The surface this binder covers, on the head-tail connector protein of Ruminococcus sp., is mostly helical: a patch of leucines, alanines and aromatic rings, bordered by charged side chains and a short loop. The binder is a 77-residue miniprotein that meets it with its first two helices.

Target: MAVSNEIEAVKVSLRINTVLFDDEISALIDSAKSDMAGAGVDVNDKNSTALVMQAIKFYCRAYFSVTADSEWARHYEDLRDAMAARGAQTE

Starting binder: SLEQLVEILAMFINEDGAEEAALELLRILREEGGDLEVLAEMLDEAAEEHGYDVEESREIFDEIAAEVEAEEEEAAQ

The predicted pose of the binder on its target:
Amino acid sequence: MAVSNEIEAVKVSLRINTVLFDDEISALIDSAKSDMAGAGVDVNDKNSTALVMQAIKFYCRAYFSVTADSEWARHYEDLRDAMAARGAQTE
Amino acid sequence: SLEQLVEILAMFINEDGAEEAALELLRILREEGGDLEVLAEMLDEAAEEHGYDVEESREIFDEIAAEVEAEEEEAAQ
């Protein structure tokens, strides 16, 4: 579940100044975490906290609009896969 | 690809408050066998393509690279 400081960080990244989108943003954050975990990323790794947060911002930037932004989706996927490759090596 | 990740690294280096993410990403690039001189040249190209200050971006890259090298040397002992 998305926590409030994650929602605020995403809102700053998207330049959103209203609470009207908080539920949508929270759902997107949850989706990003689920997608990363499904790819093998340890989303709770203290050594990856900053990268996970940036990946969440990329995901939200890609999918917040009605039309997905393919450039930000590619950036998200590249970062997700890099973090996932790190996890695979440790297992 | 390595080039795509260096593009992301350049974005982090040029974003206020993304310094720790840049450090974490460089660690990943090094774990994958990235040579620092090659990564630095790729960073110069990525910074130029994105319109960032190439010299300033490179200075920040050198700072985080030095930190990562220090961590790697400590871990090898």

Nothing here is measured in a lab: the structures are computed, and each outcome is called from a predicted interface score. Below, residues numbered up to 32 are the binder's, and those from 46 onward are the target's.

What does L5E/I8L/A18K/E32K do to the starting design? In helix 1, L5 rests on the target's D78 and A82, and I8 on F58 and H75; in helix 2, A18 grazes Q54 and E32 grazes A85. The variant is far inferior by the score, with no reliable pose. A glutamate beside the acidic D78 may be repelled, though four simultaneous mutations obscure the cause.

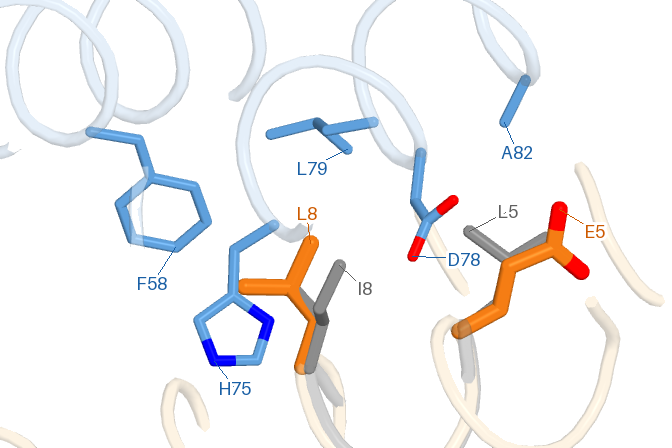
I8L and L5E overlaid on the earlier pose near F58, H75, D78 and A82, with old side chains gray, new ones orange and target residues blue. Only one of the repeated predictions is pictured each time, with dashes for its possible hydrogen bonds; the text follows the consensus of the predictions, so the two can differ.

How about L5M/M11Q/A21M/I28Q? L5 lies against D78 and A82, M11 against F58 and W72, A21 against A50, and I28 against L51, A82, M83 and R86. By the score, this is greatly inferior to the start, and its placement is uncertain. Two polar glutamines probably make poor covers for largely nonpolar surfaces.

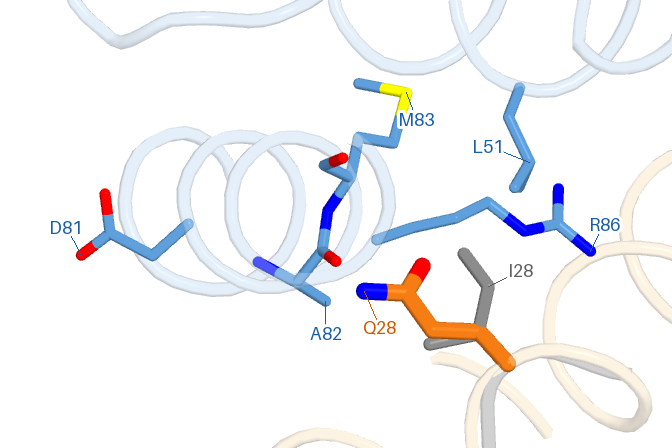
I28Q overlaid on the earlier pose near L51, A82, M83 and R86.

What happens with Q4H/L5Y/M11I/E24Q? Q4 and L5 both touch D78, and M11 meets F58 and W72. In helix 2, E24 lies along S48, A50 and L51, hydrogen-bonding to the backbone of the latter two. The result is superior by the score and becomes the running best. H4 hydrogen-bonds to D78, Y5 keeps the leucine's partners, I11 shifts to H75, and the binder's E7 gains a salt bridge to R74. Q24 adds a backbone bond to N47, plausibly because an amide can donate hydrogen bonds as well as accept them. The four mutations share the credit.

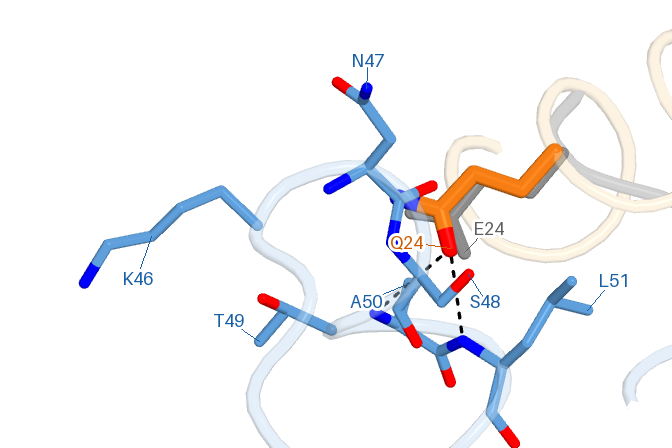
E24Q beside N47, S48, A50 and L51.

Can the running best take E7Y/I8S/L25V/E32Y? E7 pairs with R74 and touches H75, I8 now sits on D78 and L79, and L25 and E32 only brush the area around A82. The score rates it far inferior. V25 meets L51 and Y32 bonds to Q89, but S8 hardly reaches L79 and Y7 has no lasting contact. Losing the salt bridge, along with H4's bond to D78, may outweigh the gains.

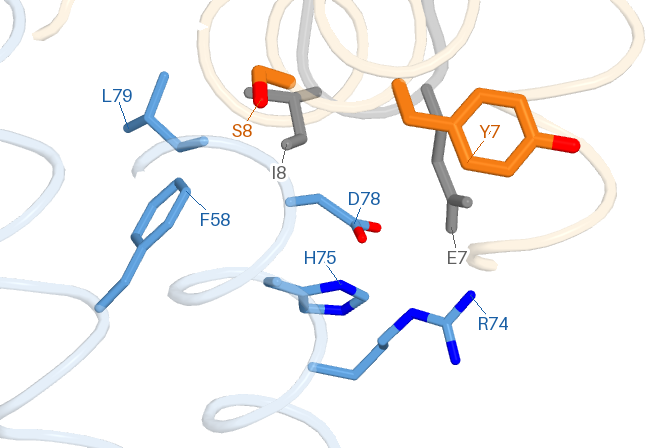
I8S and E7Y near R74, H75, D78 and L79.

Where does Y5W/E7A/E15V/Q24L lead? Y5 covers D78 and A82, E7 holds R74, E15 in the binder's loop skims Q54, and Q24 bonds to the target's backbone. It leads to a design much inferior by the score, without a dependable pose. Alanine cannot form a salt bridge, nor leucine a side-chain hydrogen bond, so two polar anchors are presumably gone.

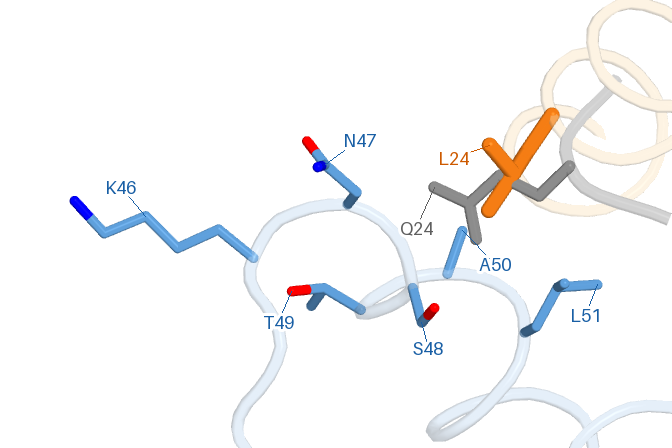
Q24L beside N47, S48, A50 and L51.

What of E7Q/A18L? E7 is R74's charged partner, while A18, early in helix 2, scarcely meets Q54. This pair is inferior by the score, and by a wide margin. L18 now presses on Q54, Q7 finds no stable partner, and the binder's F12 leaves L79. Either the missing charge or the added bulk could be responsible.

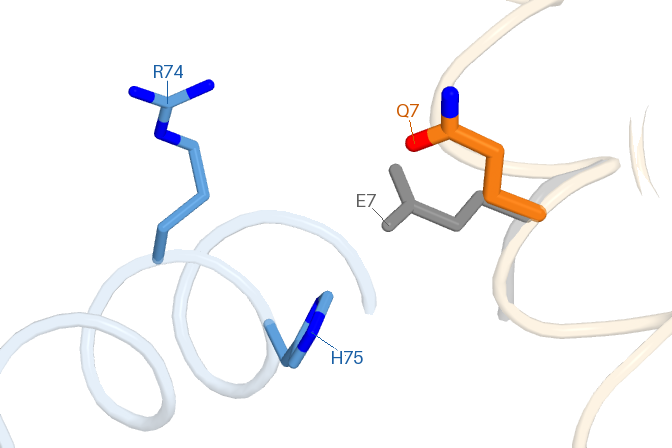
E7Q near R74 and H75.

How does H4D/Y5K/G17L/A21R fare? H4 and Y5 flank D78, the loop residue G17 is just within reach of Q54, and A21 fits against A50 and Q54. It comes out far inferior by the score, with no trustworthy placement. Aspartate may repel D78, and arginine may not fit where alanine did.

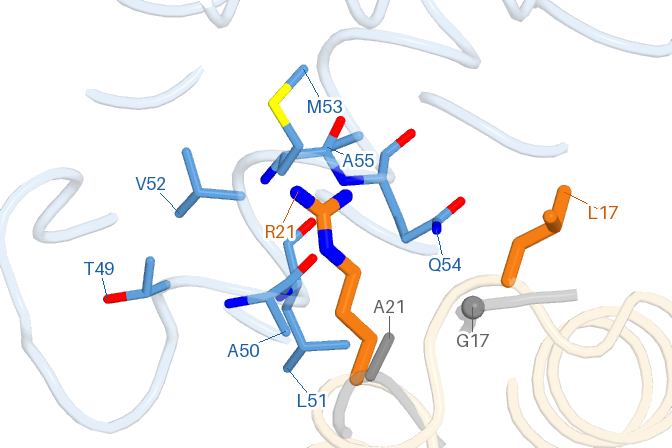
A21R and G17L overlaid on the earlier pose near A50, L51 and Q54.

And I11Y/Q24K? I11 leans on H75, and Q24 bonds to the backbone of N47, A50 and L51. The score marks this as greatly inferior, and the pose is unresolved. Lysine cannot accept hydrogen bonds as glutamine does, and tyrosine may be too large beside H75.

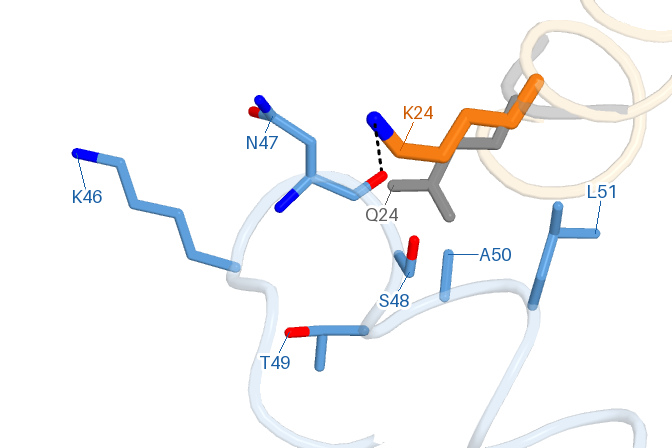
Q24K beside N47, S48, A50 and L51.

What follows from F12Y/E20R/I28P/E31Y? F12, in helix 1, nestles among L51, Q54, F58 and L79. Along helix 2, E20 touches A50, I28 touches M83 and R86, and E31 forms a salt bridge with R86. The design is far inferior by the score and has no convincing pose. Proline tends to break helices, and tyrosine cannot replace E31's charge, so several causes are plausible.

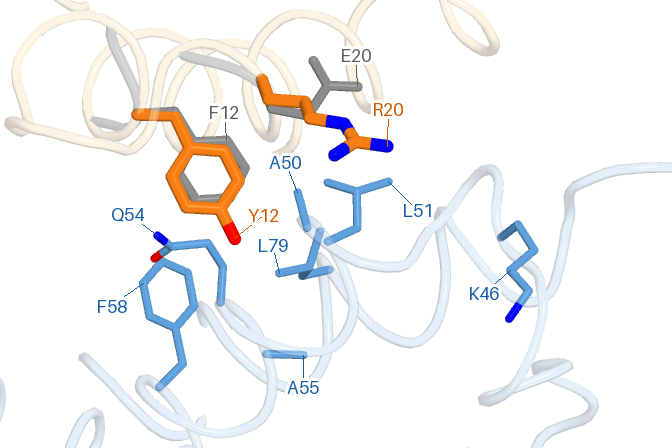
F12Y and E20R overlaid on the earlier pose near A50, L51, Q54, F58 and L79.

What does the pair I8V/F12Y do? I8 lies on D78 and L79, next to F12 in its mostly nonpolar pocket. By the score it is much inferior, again without a reliable pose. The mutations only remove a methyl group and add a hydroxyl, and burying that hydroxyl may be costly.

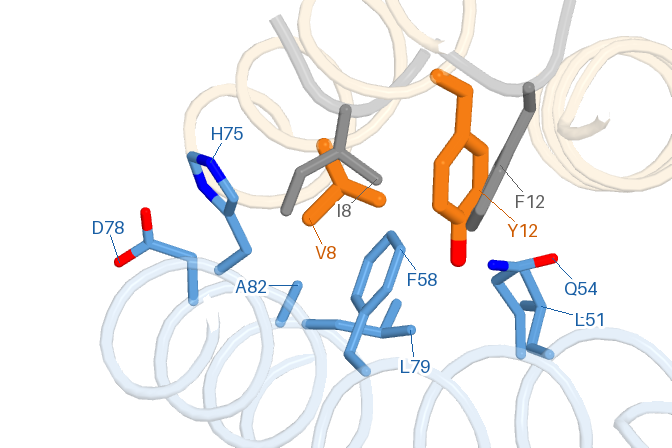
F12Y and I8V near L51, Q54, F58, D78 and L79.

Does F12Y/E32R behave differently? F12 occupies the same pocket, while E32 only grazes A82, A85 and Q89. This too is far inferior by the score, and no clear placement emerges. Tyrosine at 12 has now accompanied three large losses, which suggests the hydroxyl is unwelcome, though it is never tested alone.

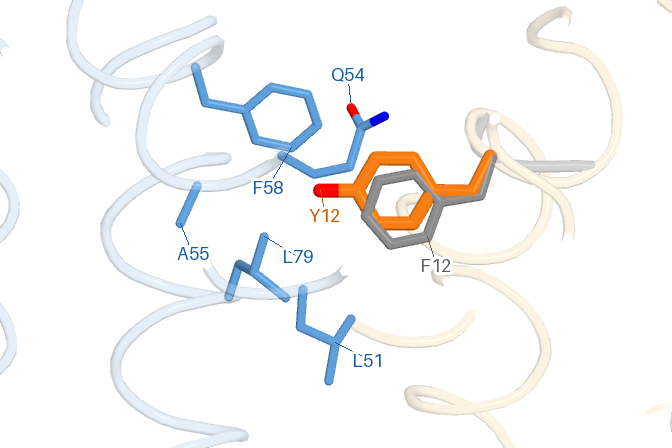
F12Y overlaid on the earlier pose near L51, Q54, F58 and L79.

What about F12L/L25F? F12 touches L51, Q54, F58 and L79, while L25, on helix 2, barely reaches L51 and A82. The score finds this superior, making it the running best. L12 retains only Q54, but F25 spreads over L51, L79 and A82. Elsewhere, I11 gains F58 and E32 bonds to Q89, although H4 loses its bond to D78. The ring seems to cover this patch better from helix 2, perhaps using room the smaller leucine leaves.

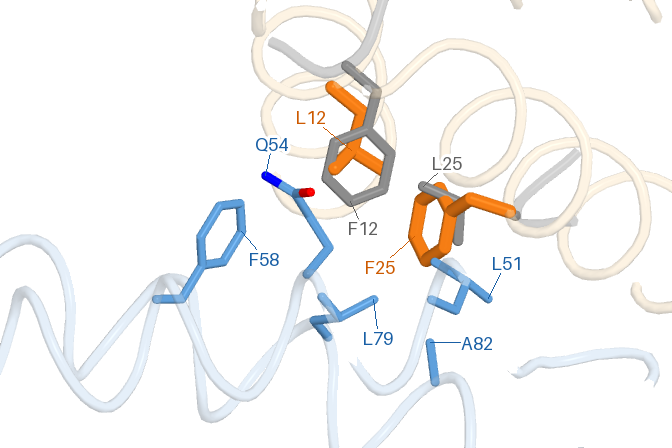
F12L and L25F among L51, Q54, F58, L79 and A82.

How does the running best respond to I11M/A18I? I11 now contacts F58, W72 and H75, and A18 still skims Q54. The variant proves far inferior by the score. M11 keeps all three partners, I18 rests on Q54, and the binder's D16 gains a salt bridge to K57. However, H4 slips off D78 and I8 off H75, so bulk at 18 may be nudging the binder out of position.

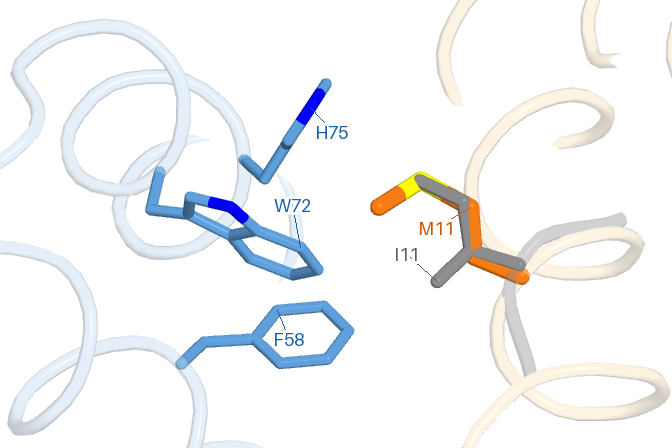
I11M beside F58, W72 and H75.

What comes of A18H/E20Y? Both sit early in helix 2, A18 just short of Q54 and E20 against A50. The outcome is greatly inferior by the score. H18 makes no lasting contact, Y20 hardly touches A50, and the binder's I8 and E32 lose H75 and Q89. Neither ring appears to find a surface to cover.

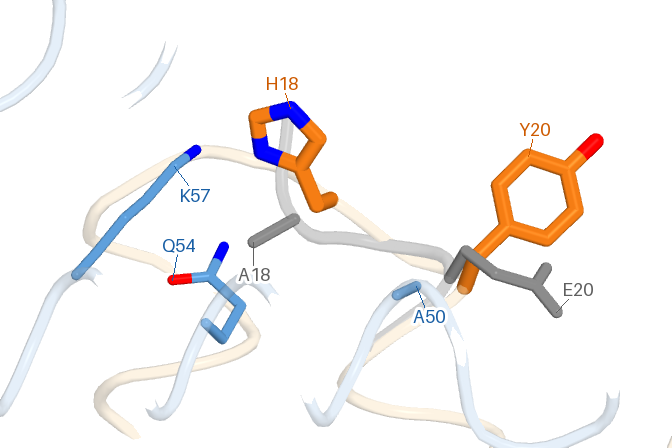
E20Y and A18H near A50, Q54 and K57.

What would I8W/E31L do? I8 sits against H75 and D78, and E31 pairs with R86. The score places it far inferior to the running best, with no credible pose. Tryptophan may crowd the interface, and leucine gives up the salt bridge.

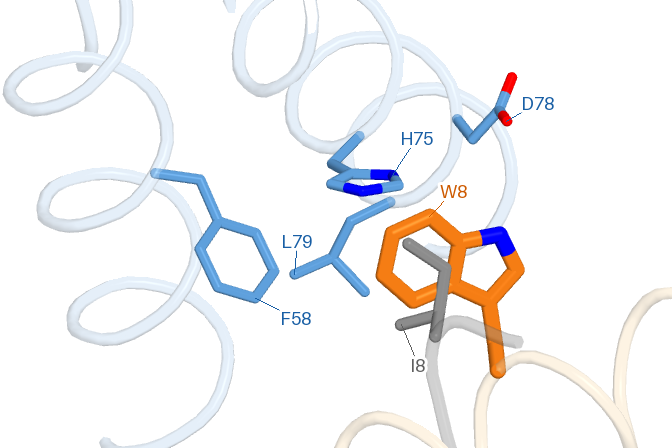
I8W near F58, H75, D78 and L79.

And R27F/E32R, further along helix 2? R27 brushes N47 and R86, and E32 hydrogen-bonds to Q89. This one is plainly inferior by the score. F27 merely grazes R86, and R32 bonds to the backbone of A82 instead. Meanwhile Q24 loses its hold on A50, which may be the real cost.

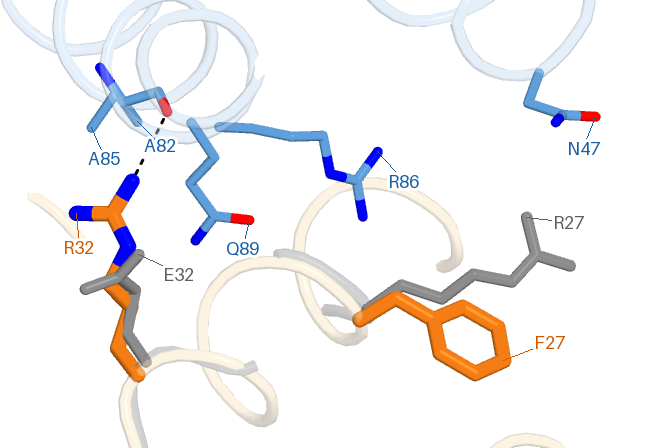
E32R and R27F near N47, A82, R86 and Q89.

What happens with L12F/F25A? L12 touches Q54, and F25 covers L51, L79 and A82. By the score, the design is far inferior. F12 recovers its four earlier partners, but A25 scarcely reaches L51, and the binder's A21 loses L51 too. A ring at 12 apparently cannot make up for an almost empty position 25.

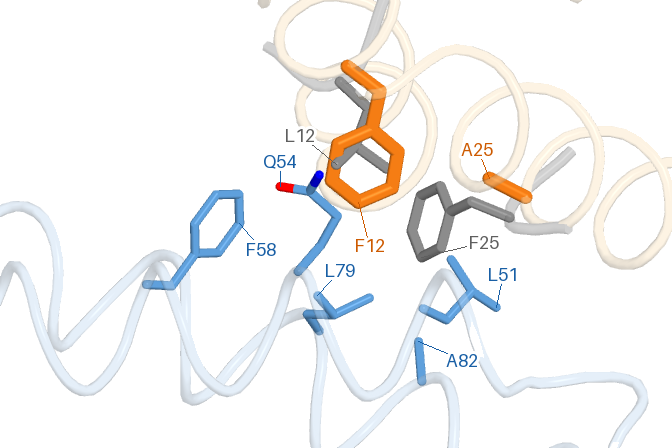
L12F and F25A among L51, Q54, F58, L79 and A82.

How does I8S/A18G turn out? I8 lies against H75 and D78, and A18 brushes Q54. It is superior by the score and becomes the running best. S8 only skims H75, D78 and L79, and G18 has no steady partner. Yet L12 gains F58 and L79, and E15 gains F58, even as H4 leaves D78 and E32 leaves Q89. Smaller side chains may let the binder settle closer. Serine at 8 also appeared in an earlier loss, so its effect likely depends on the accompanying mutations.

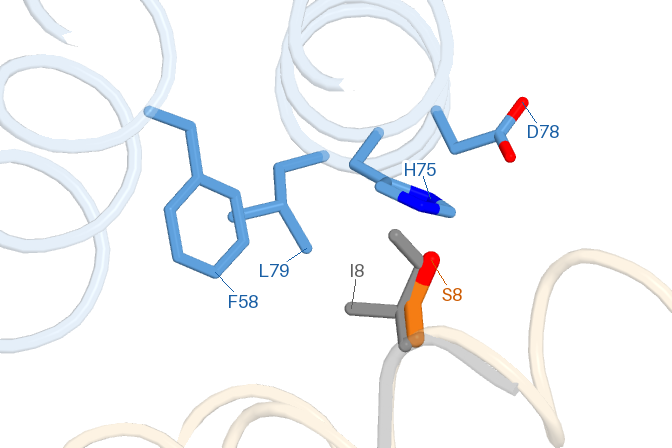
I8S near F58, H75, D78 and L79.

That design is the best overall, far superior to the start by the score and with a confidently predicted interface. It carries Q4→H, L5→Y, I8→S, M11→I, F12→L, A18→G, E24→Q and L25→F.

Final binder: SLEHYVESLAILINEDGGEEAALQFLRILREEGGDLEVLAEMLDEAAEEHGYDVEESREIFDEIAAEVEAEEEEAAQ

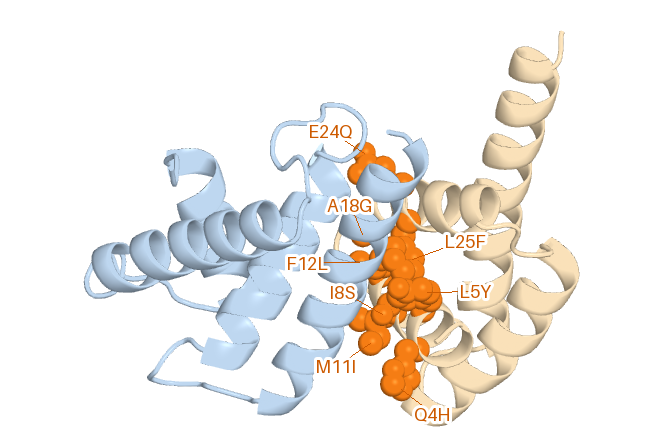
The whole final complex, with the target pale blue, the binder pale orange and side chains that differ from the start as orange spheres.

So what does this target want from a binder? The predictions favor a nonpolar center: I11 on the target's F58, W72 and H75, L12 on Q54, F58 and L79, and F25 on L51, L79 and A82. Beside these, Y5 covers D78 and A82, a compact A21 fits against A50, and I28 meets M83 and R86.

Around that center, they favor matched polar groups: an amide at 24 for the backbone of N47, A50 and L51, and glutamates at 7, 15 and 31 for R74, R61 and R86. Small residues suit 8 and 18, at least together and with L12 and F25 in place.

The predictions argue against acids facing D78, tyrosine at 12, bulk at 18 or 21, proline within helix 2, and giving up the salt bridges at 7 and 31. Since every trial changes several residues at once, each of these preferences remains an inference.